The starting design was a 93-residue minibinder that laid one helix and one strand against the sulfur carrier protein ThiS from Vibrio. All structures and binding outcomes here are predictions drawn from modelled interfaces, and none was measured.

Target sequence: MQVTVNQQVHFLEKNQYNLIQLLSRLSLNQQGIAIAINQDVIPKTQWTETILNDGDDVSVFTMIAGG

Starting design: SYELILTRPGPDPAKLTVTSNSLDNLATAVLAFLMVAFPGAREGEDNPKDIINVEVRGMSKADRREFIRLLRELAEKYPAQRDKILRIIRKLQ

The binder's first helix covered target Q39, V41, F61 and M63, with binder N25 hydrogen bonding to target S59. Its second strand ran beside the target's C-terminal tail, joined by a backbone hydrogen bond between binder K15 and target I64. Helix and strand together enclosed target F61 and M63, while binder Y78 reached from a loop to hydrogen bond with target D40.

## Step 1: P13->Y + A14->M + F33->N

In the binder, loop residue P13 rested on target G66, strand residue A14 grazed target I64, and helix residue F33 lay against target M63. The predicted effect of replacing all three was strongly negative. The variant could not be placed on the target with confidence. Losing the aromatic cover over M63 is a plausible cause, though no edit was isolated.

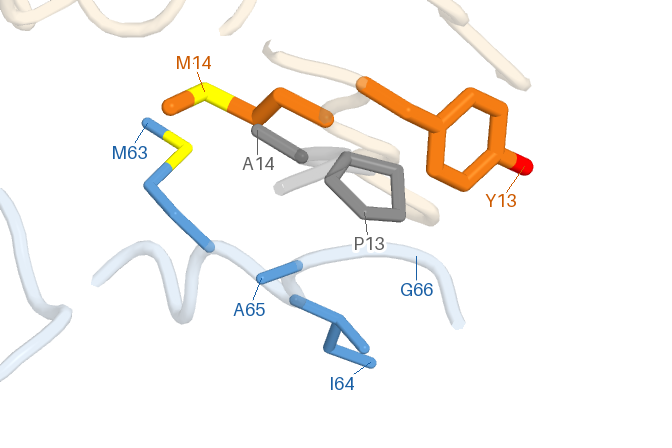
P13->Y and A14->M beside target M63, I64, A65 and G66, with old side chains in gray, new ones in orange and target residues in blue. Throughout, dashed lines are the polar contacts of just the one model drawn; the discussion ignores those that don't recur across predictions.

## Step 2: P13->L

Leucine replaced the loop proline that touched target G66. Predicted affinity was essentially unchanged, and the starting design remained the current lead. L13 made a backbone hydrogen bond with G66 in place of the packing, suggesting that the proline ring was dispensable.

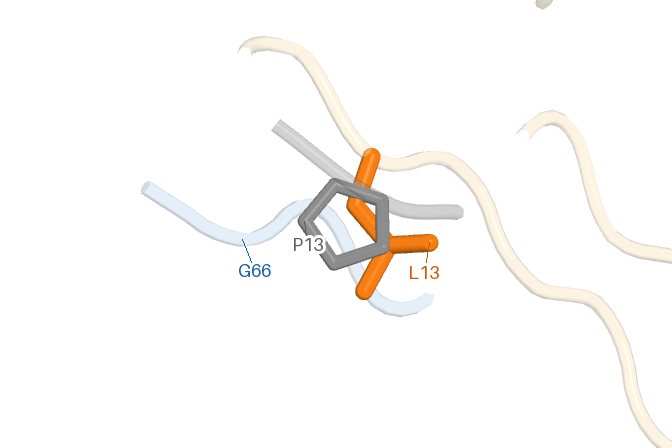
P13->L next to target G66.

## Step 3: T28->I

Binder T28, on the first helix against target Q39 and F61, became isoleucine. The edit was predicted to diminish binding and was dropped. I28 touched the same two residues, so the contacts do not explain the loss. Threonine's hydroxyl or its smaller size may have mattered.

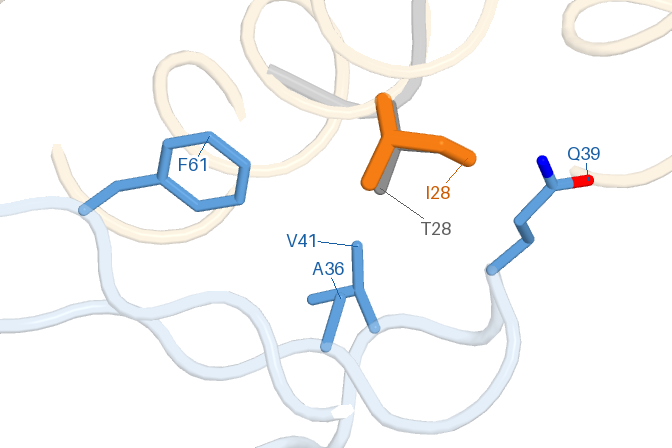
T28->I among target A36, Q39, V41 and F61.

## Step 4: L16->F + V18->I + D24->N

On the binder strand, L16 contacted target F61 and M63, and V18 contacted F61; on the helix, D24 met target Q39. By the model, this variant was far less likely to bind than the current lead. F16 added target T62, but I18 hardly reached F61, and target M63 lost binder F33 while gaining binder A14. Bulkier strand residues may have upset the fit, although the three effects cannot be separated.

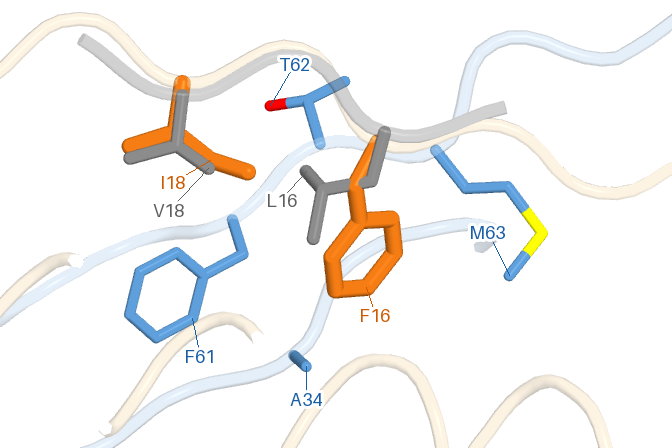
L16->F and V18->I near target A34, F61, T62 and M63.

## Step 5: K15->G

This edit removed the side chain of binder K15, whose backbone hydrogen bonded to target I64. The predicted effect was neutral, and the edit was not kept. G15 made the same bond, which suggests that this position worked mainly through its backbone.

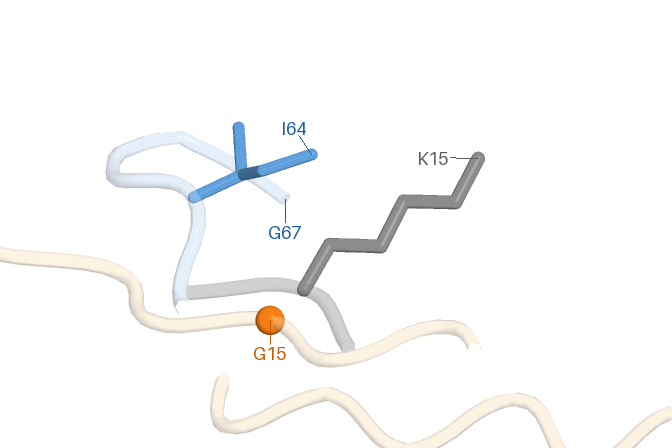
K15->G alongside target I64 and G67.

## Step 6: T28->Q

Glutamine took the place of the helix threonine lying against target Q39 and F61. Predicted affinity decreased sharply, so threonine stayed. Q28 retained both contacts, leaving the cause unclear. Polarity alone was evidently insufficient, and a long, flexible side chain may fit this spot poorly.

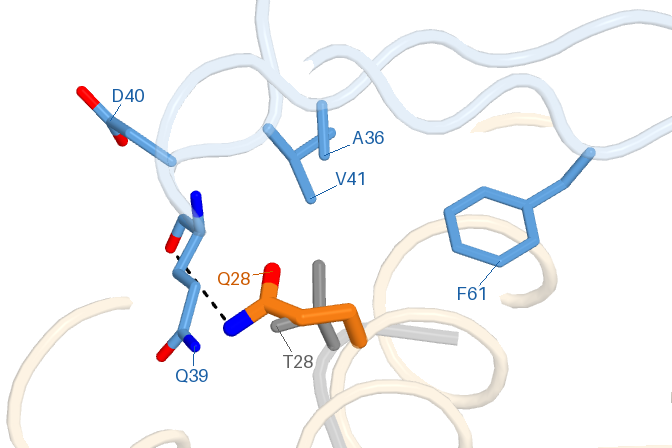
T28->Q with target A36, Q39, D40, V41 and F61.

## Step 7: V36->M

Binder V36, near the end of the first helix, touched target A34 and M63. Changing it to methionine was predicted to boost binding, and this variant became the current lead. M36 kept both contacts and extended to target I33, while target M63 exchanged binder L16 for A14. The longer, unbranched side chain probably covered surface that valine could not reach.

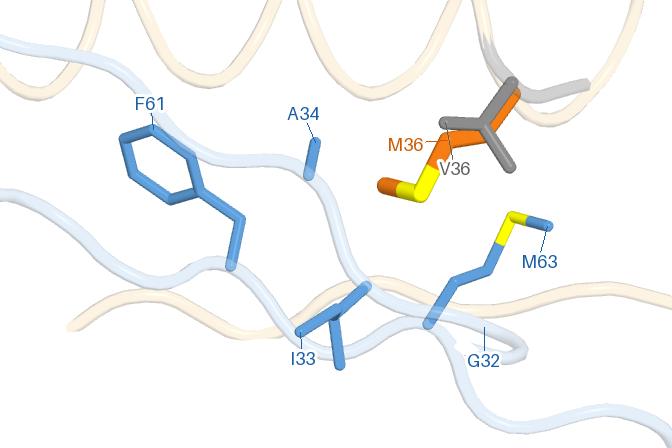
V36->M near target G32, I33, A34, F61 and M63.

## Step 8: T28->N

In the current lead, binder T28 hydrogen bonded to target Q39 as well as touching Q39 and F61. Asparagine there had a large negative predicted effect and was discarded. N28 added target V41 but lost the hydrogen bond; binder V18 also left target F61, while binder K77 gained a salt bridge with target D40. With isoleucine and glutamine also faring worse, the site seemed to prefer threonine's combination of compact shape and hydroxyl.

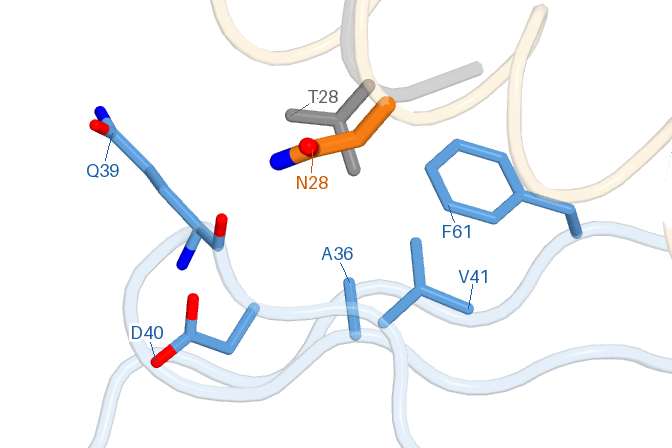
T28->N amid target A36, Q39, D40, V41 and F61.

## Step 9: L16->K

Binder L16, then resting on target F61 and T62, became lysine. The model made this variant much less likely to bind, and the current lead stood. No reliable bound arrangement emerged. A likely reason is the cost of burying a charge against the hydrophobic patch around F61.

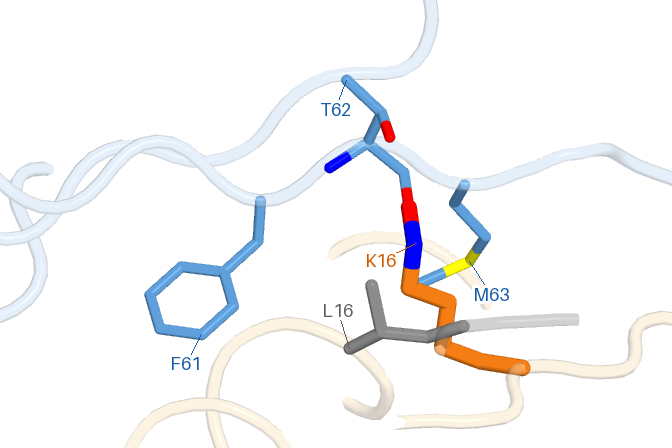
L16->K beside target F61, T62 and M63.

## Step 10: P13->L + K15->T + M36->I

Binder P13 and K15 made backbone hydrogen bonds to target G66 and I64 and touched G66 and G67, respectively; binder M36 covered target I33, A34 and M63. Together the edits were predicted to diminish binding greatly, and none was kept. Both backbone bonds survived, T15 lost G67, and I36 even added target G32, so the contacts offer little explanation. Since positions 13 and 15 had tolerated single edits, suspicion falls on isoleucine, branched near the backbone like the earlier valine, but it was not tested alone.

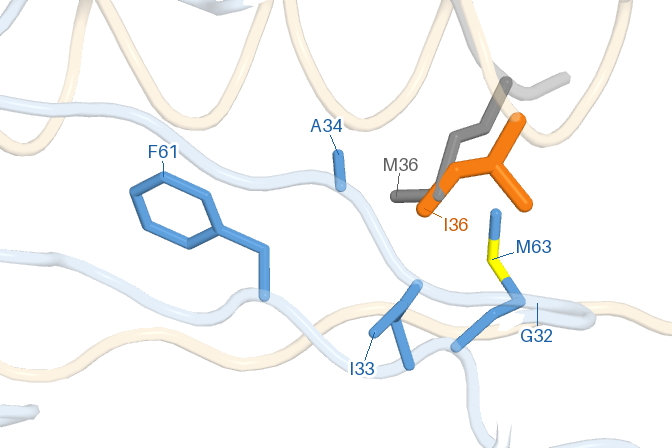
M36->I by target G32, I33, A34, F61 and M63.

## Step 11: F33->R

Arginine replaced binder F33, the helix residue leaning on target M63. Predicted affinity decreased, and phenylalanine was retained. R33 still touched M63, and binder A32 gained contact with target V41. A charged side chain was probably a poorer partner for methionine than an aromatic ring.

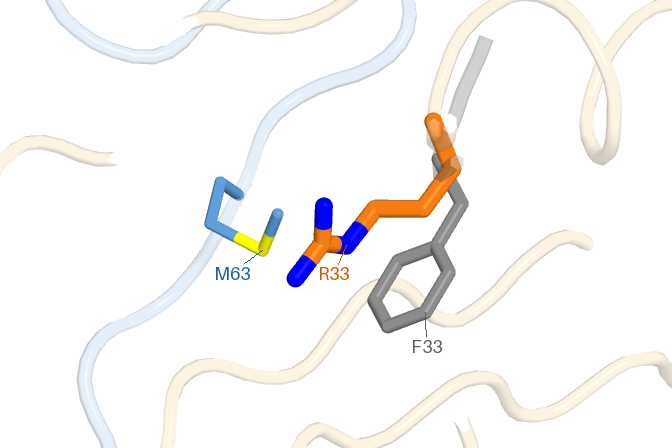
F33->R against target M63.

## Step 12: A14->L + K15->S + D24->E

Binder A14 touched target M63, K15 bonded to the backbone of target I64 and touched G67, and D24 sat against target Q39. The combined predicted effect was positive, and all three edits entered the current lead. L14 spanned target M63 and A65, S15 kept only the backbone bond, and E24 stayed on Q39. Binder L16 also regained target M63, and binder M36 reached target G32. Fuller hydrophobic cover of the tail could explain the gain, though no single edit can take the credit.

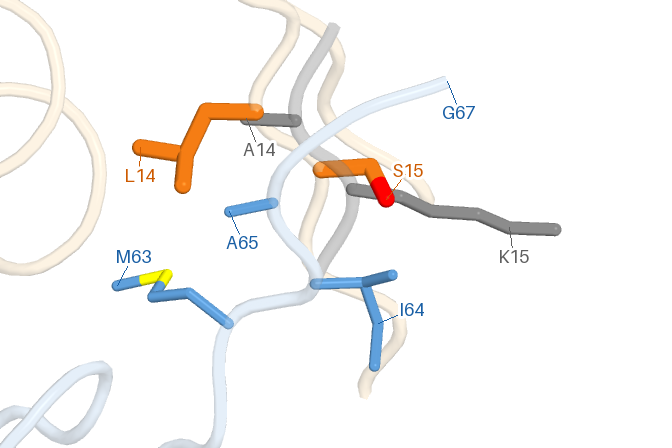
K15->S and A14->L along target M63, I64, A65 and G67.

## Step 13: L31->A

Binder L31, which lay on target V41 from the first helix, was shortened to alanine. The result was more likely to bind, by the model, and became the current lead. A31 only brushed V41, but three polar links appeared: binder Y78 hydrogen bonded to the V41 backbone, binder N25 to target Q39, and binder K77 formed a salt bridge with target D40. Removing bulk may have let these neighbors settle closer.

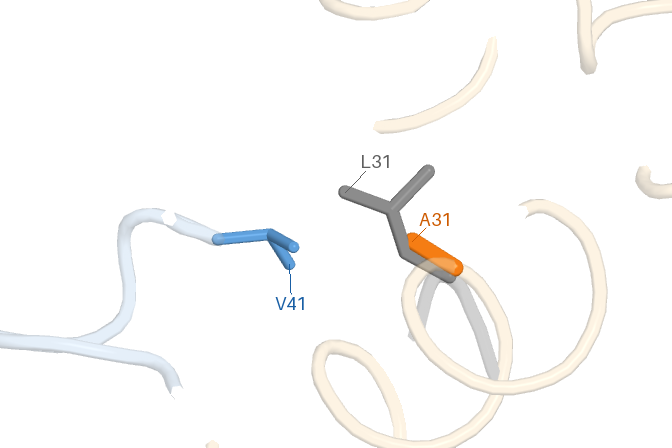
L31->A opposite target V41.

## Step 14: P11->Y

Tyrosine replaced binder P11, a loop residue with no consistent target contact. Predicted binding stayed about level, and the current lead was unchanged. Y11 found no lasting partner either, probably because it lay outside the interface. The hydrogen bond from binder N25 to target Q39 disappeared without evident cost.

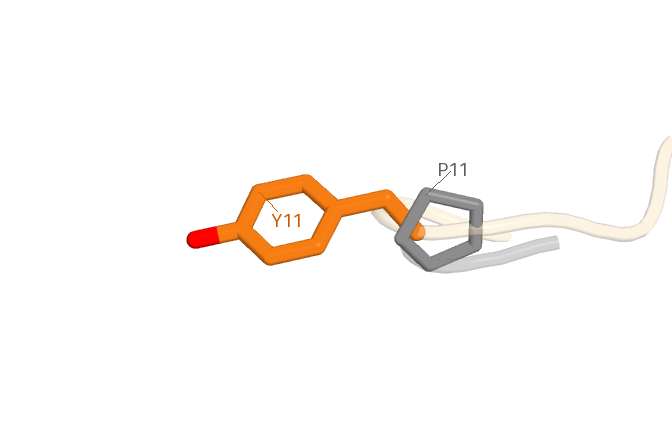
P11->Y, with no target residue near enough to be drawn.

## Step 15: N25->Q + M36->E + Q81->W

Binder N25 hydrogen bonded to target Q39 and S59 and touched F61, while binder M36 covered target G32, I33, A34 and M63. Q81, on the binder's third helix, had no stable contact. The set was predicted to diminish binding and was not carried forward.

Q25 bonded to target N6 and S59, and W81 remained unengaged. E36 formed a salt bridge with target K44 but kept only M63 of its former contacts. Binder S20 gained a hydrogen bond to target Q7, while binder T28 and Y78 lost theirs to target Q39 and D40. The new polar links may not have repaid the lost packing and bonds, though the blame cannot be apportioned.

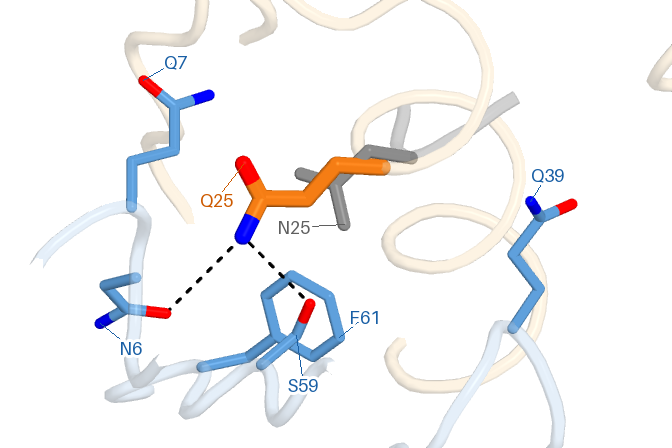
N25->Q among target N6, Q7, Q39, S59 and F61.

## Step 16: P13->T

Binder P13, which both touched target G66 and bonded to its backbone, became threonine. The predicted effect was negligible, so proline stayed. T13 kept the hydrogen bond without the packing, again suggesting that the side chain mattered little here.

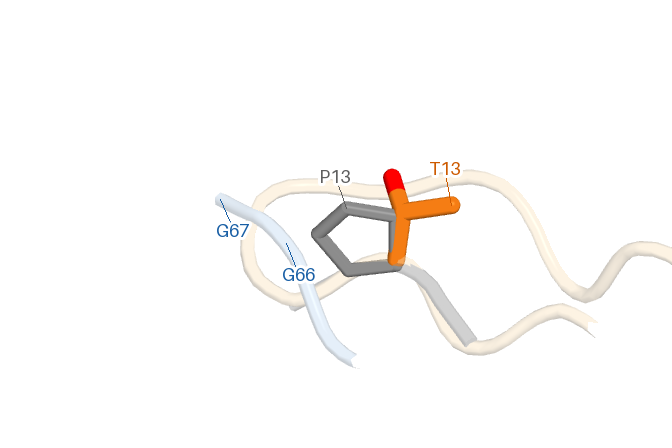
P13->T near target G66 and G67.

## Step 17: K77->S

Serine replaced K77, the residue on the binder's second helix that formed a salt bridge with target D40. Predicted affinity held roughly steady, and the edit was not adopted. S77 made no lasting contact, and the hydrogen bonds from binder N25 to target Q39 and binder Y78 to target D40 also vanished. These links probably contributed little, perhaps because water competes for such polar groups.

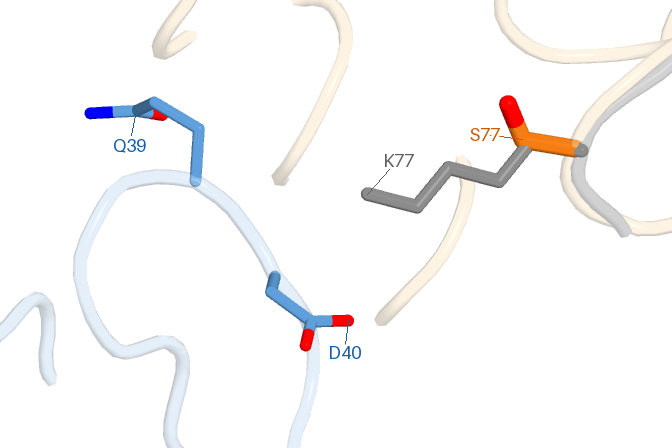
K77->S with target Q39 and D40.

## The best design and what the target favors

The best design came from step 13: SYELILTRPGPDPLSLTVTSNSLENLATAVAAFLMMAFPGAREGEDNPKDIINVEVRGMSKADRREFIRLLRELAEKYPAQRDKILRIIRKLQ

It carried A14->L + K15->S + D24->E + L31->A + V36->M and was predicted to bind far better than the start, with a confidently modelled interface.

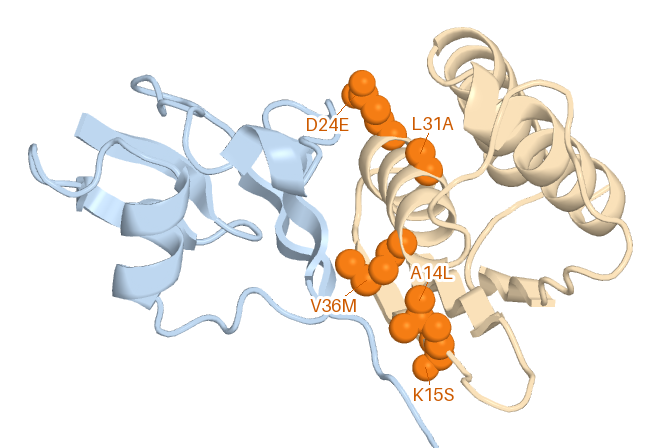
The final complex, with the target in pale blue, the binder in pale orange and side chains that differ from the start as orange spheres.

The predictions favor hydrophobic cover over target F61 and M63. Binder L16, V18, A29 and A32 surrounded F61, while binder L14, L16, F33 and M36 surrounded M63. Position 36 did best with flexible methionine, which also reached target G32 to A34. Beside target Q39 and V41, the predictions favor compact residues: threonine at binder position 28 outperformed every replacement tried, and alanine beat leucine at 31.

Along the target's tail, binder positions 13 and 15 supplied backbone hydrogen bonds to G66 and I64 and tolerated different side chains in single edits. Binder N25 and Y78 added hydrogen bonds to target S59 and V41, though neither was edited alone, and the salt bridge to target D40 appeared optional.

The predictions argue against positive charge at binder positions 16 and 33 and larger residues at 28. Less certainly, because the evidence came from combined edits, they also disfavor extra bulk at 16 and 18, and isoleucine or glutamate at 36.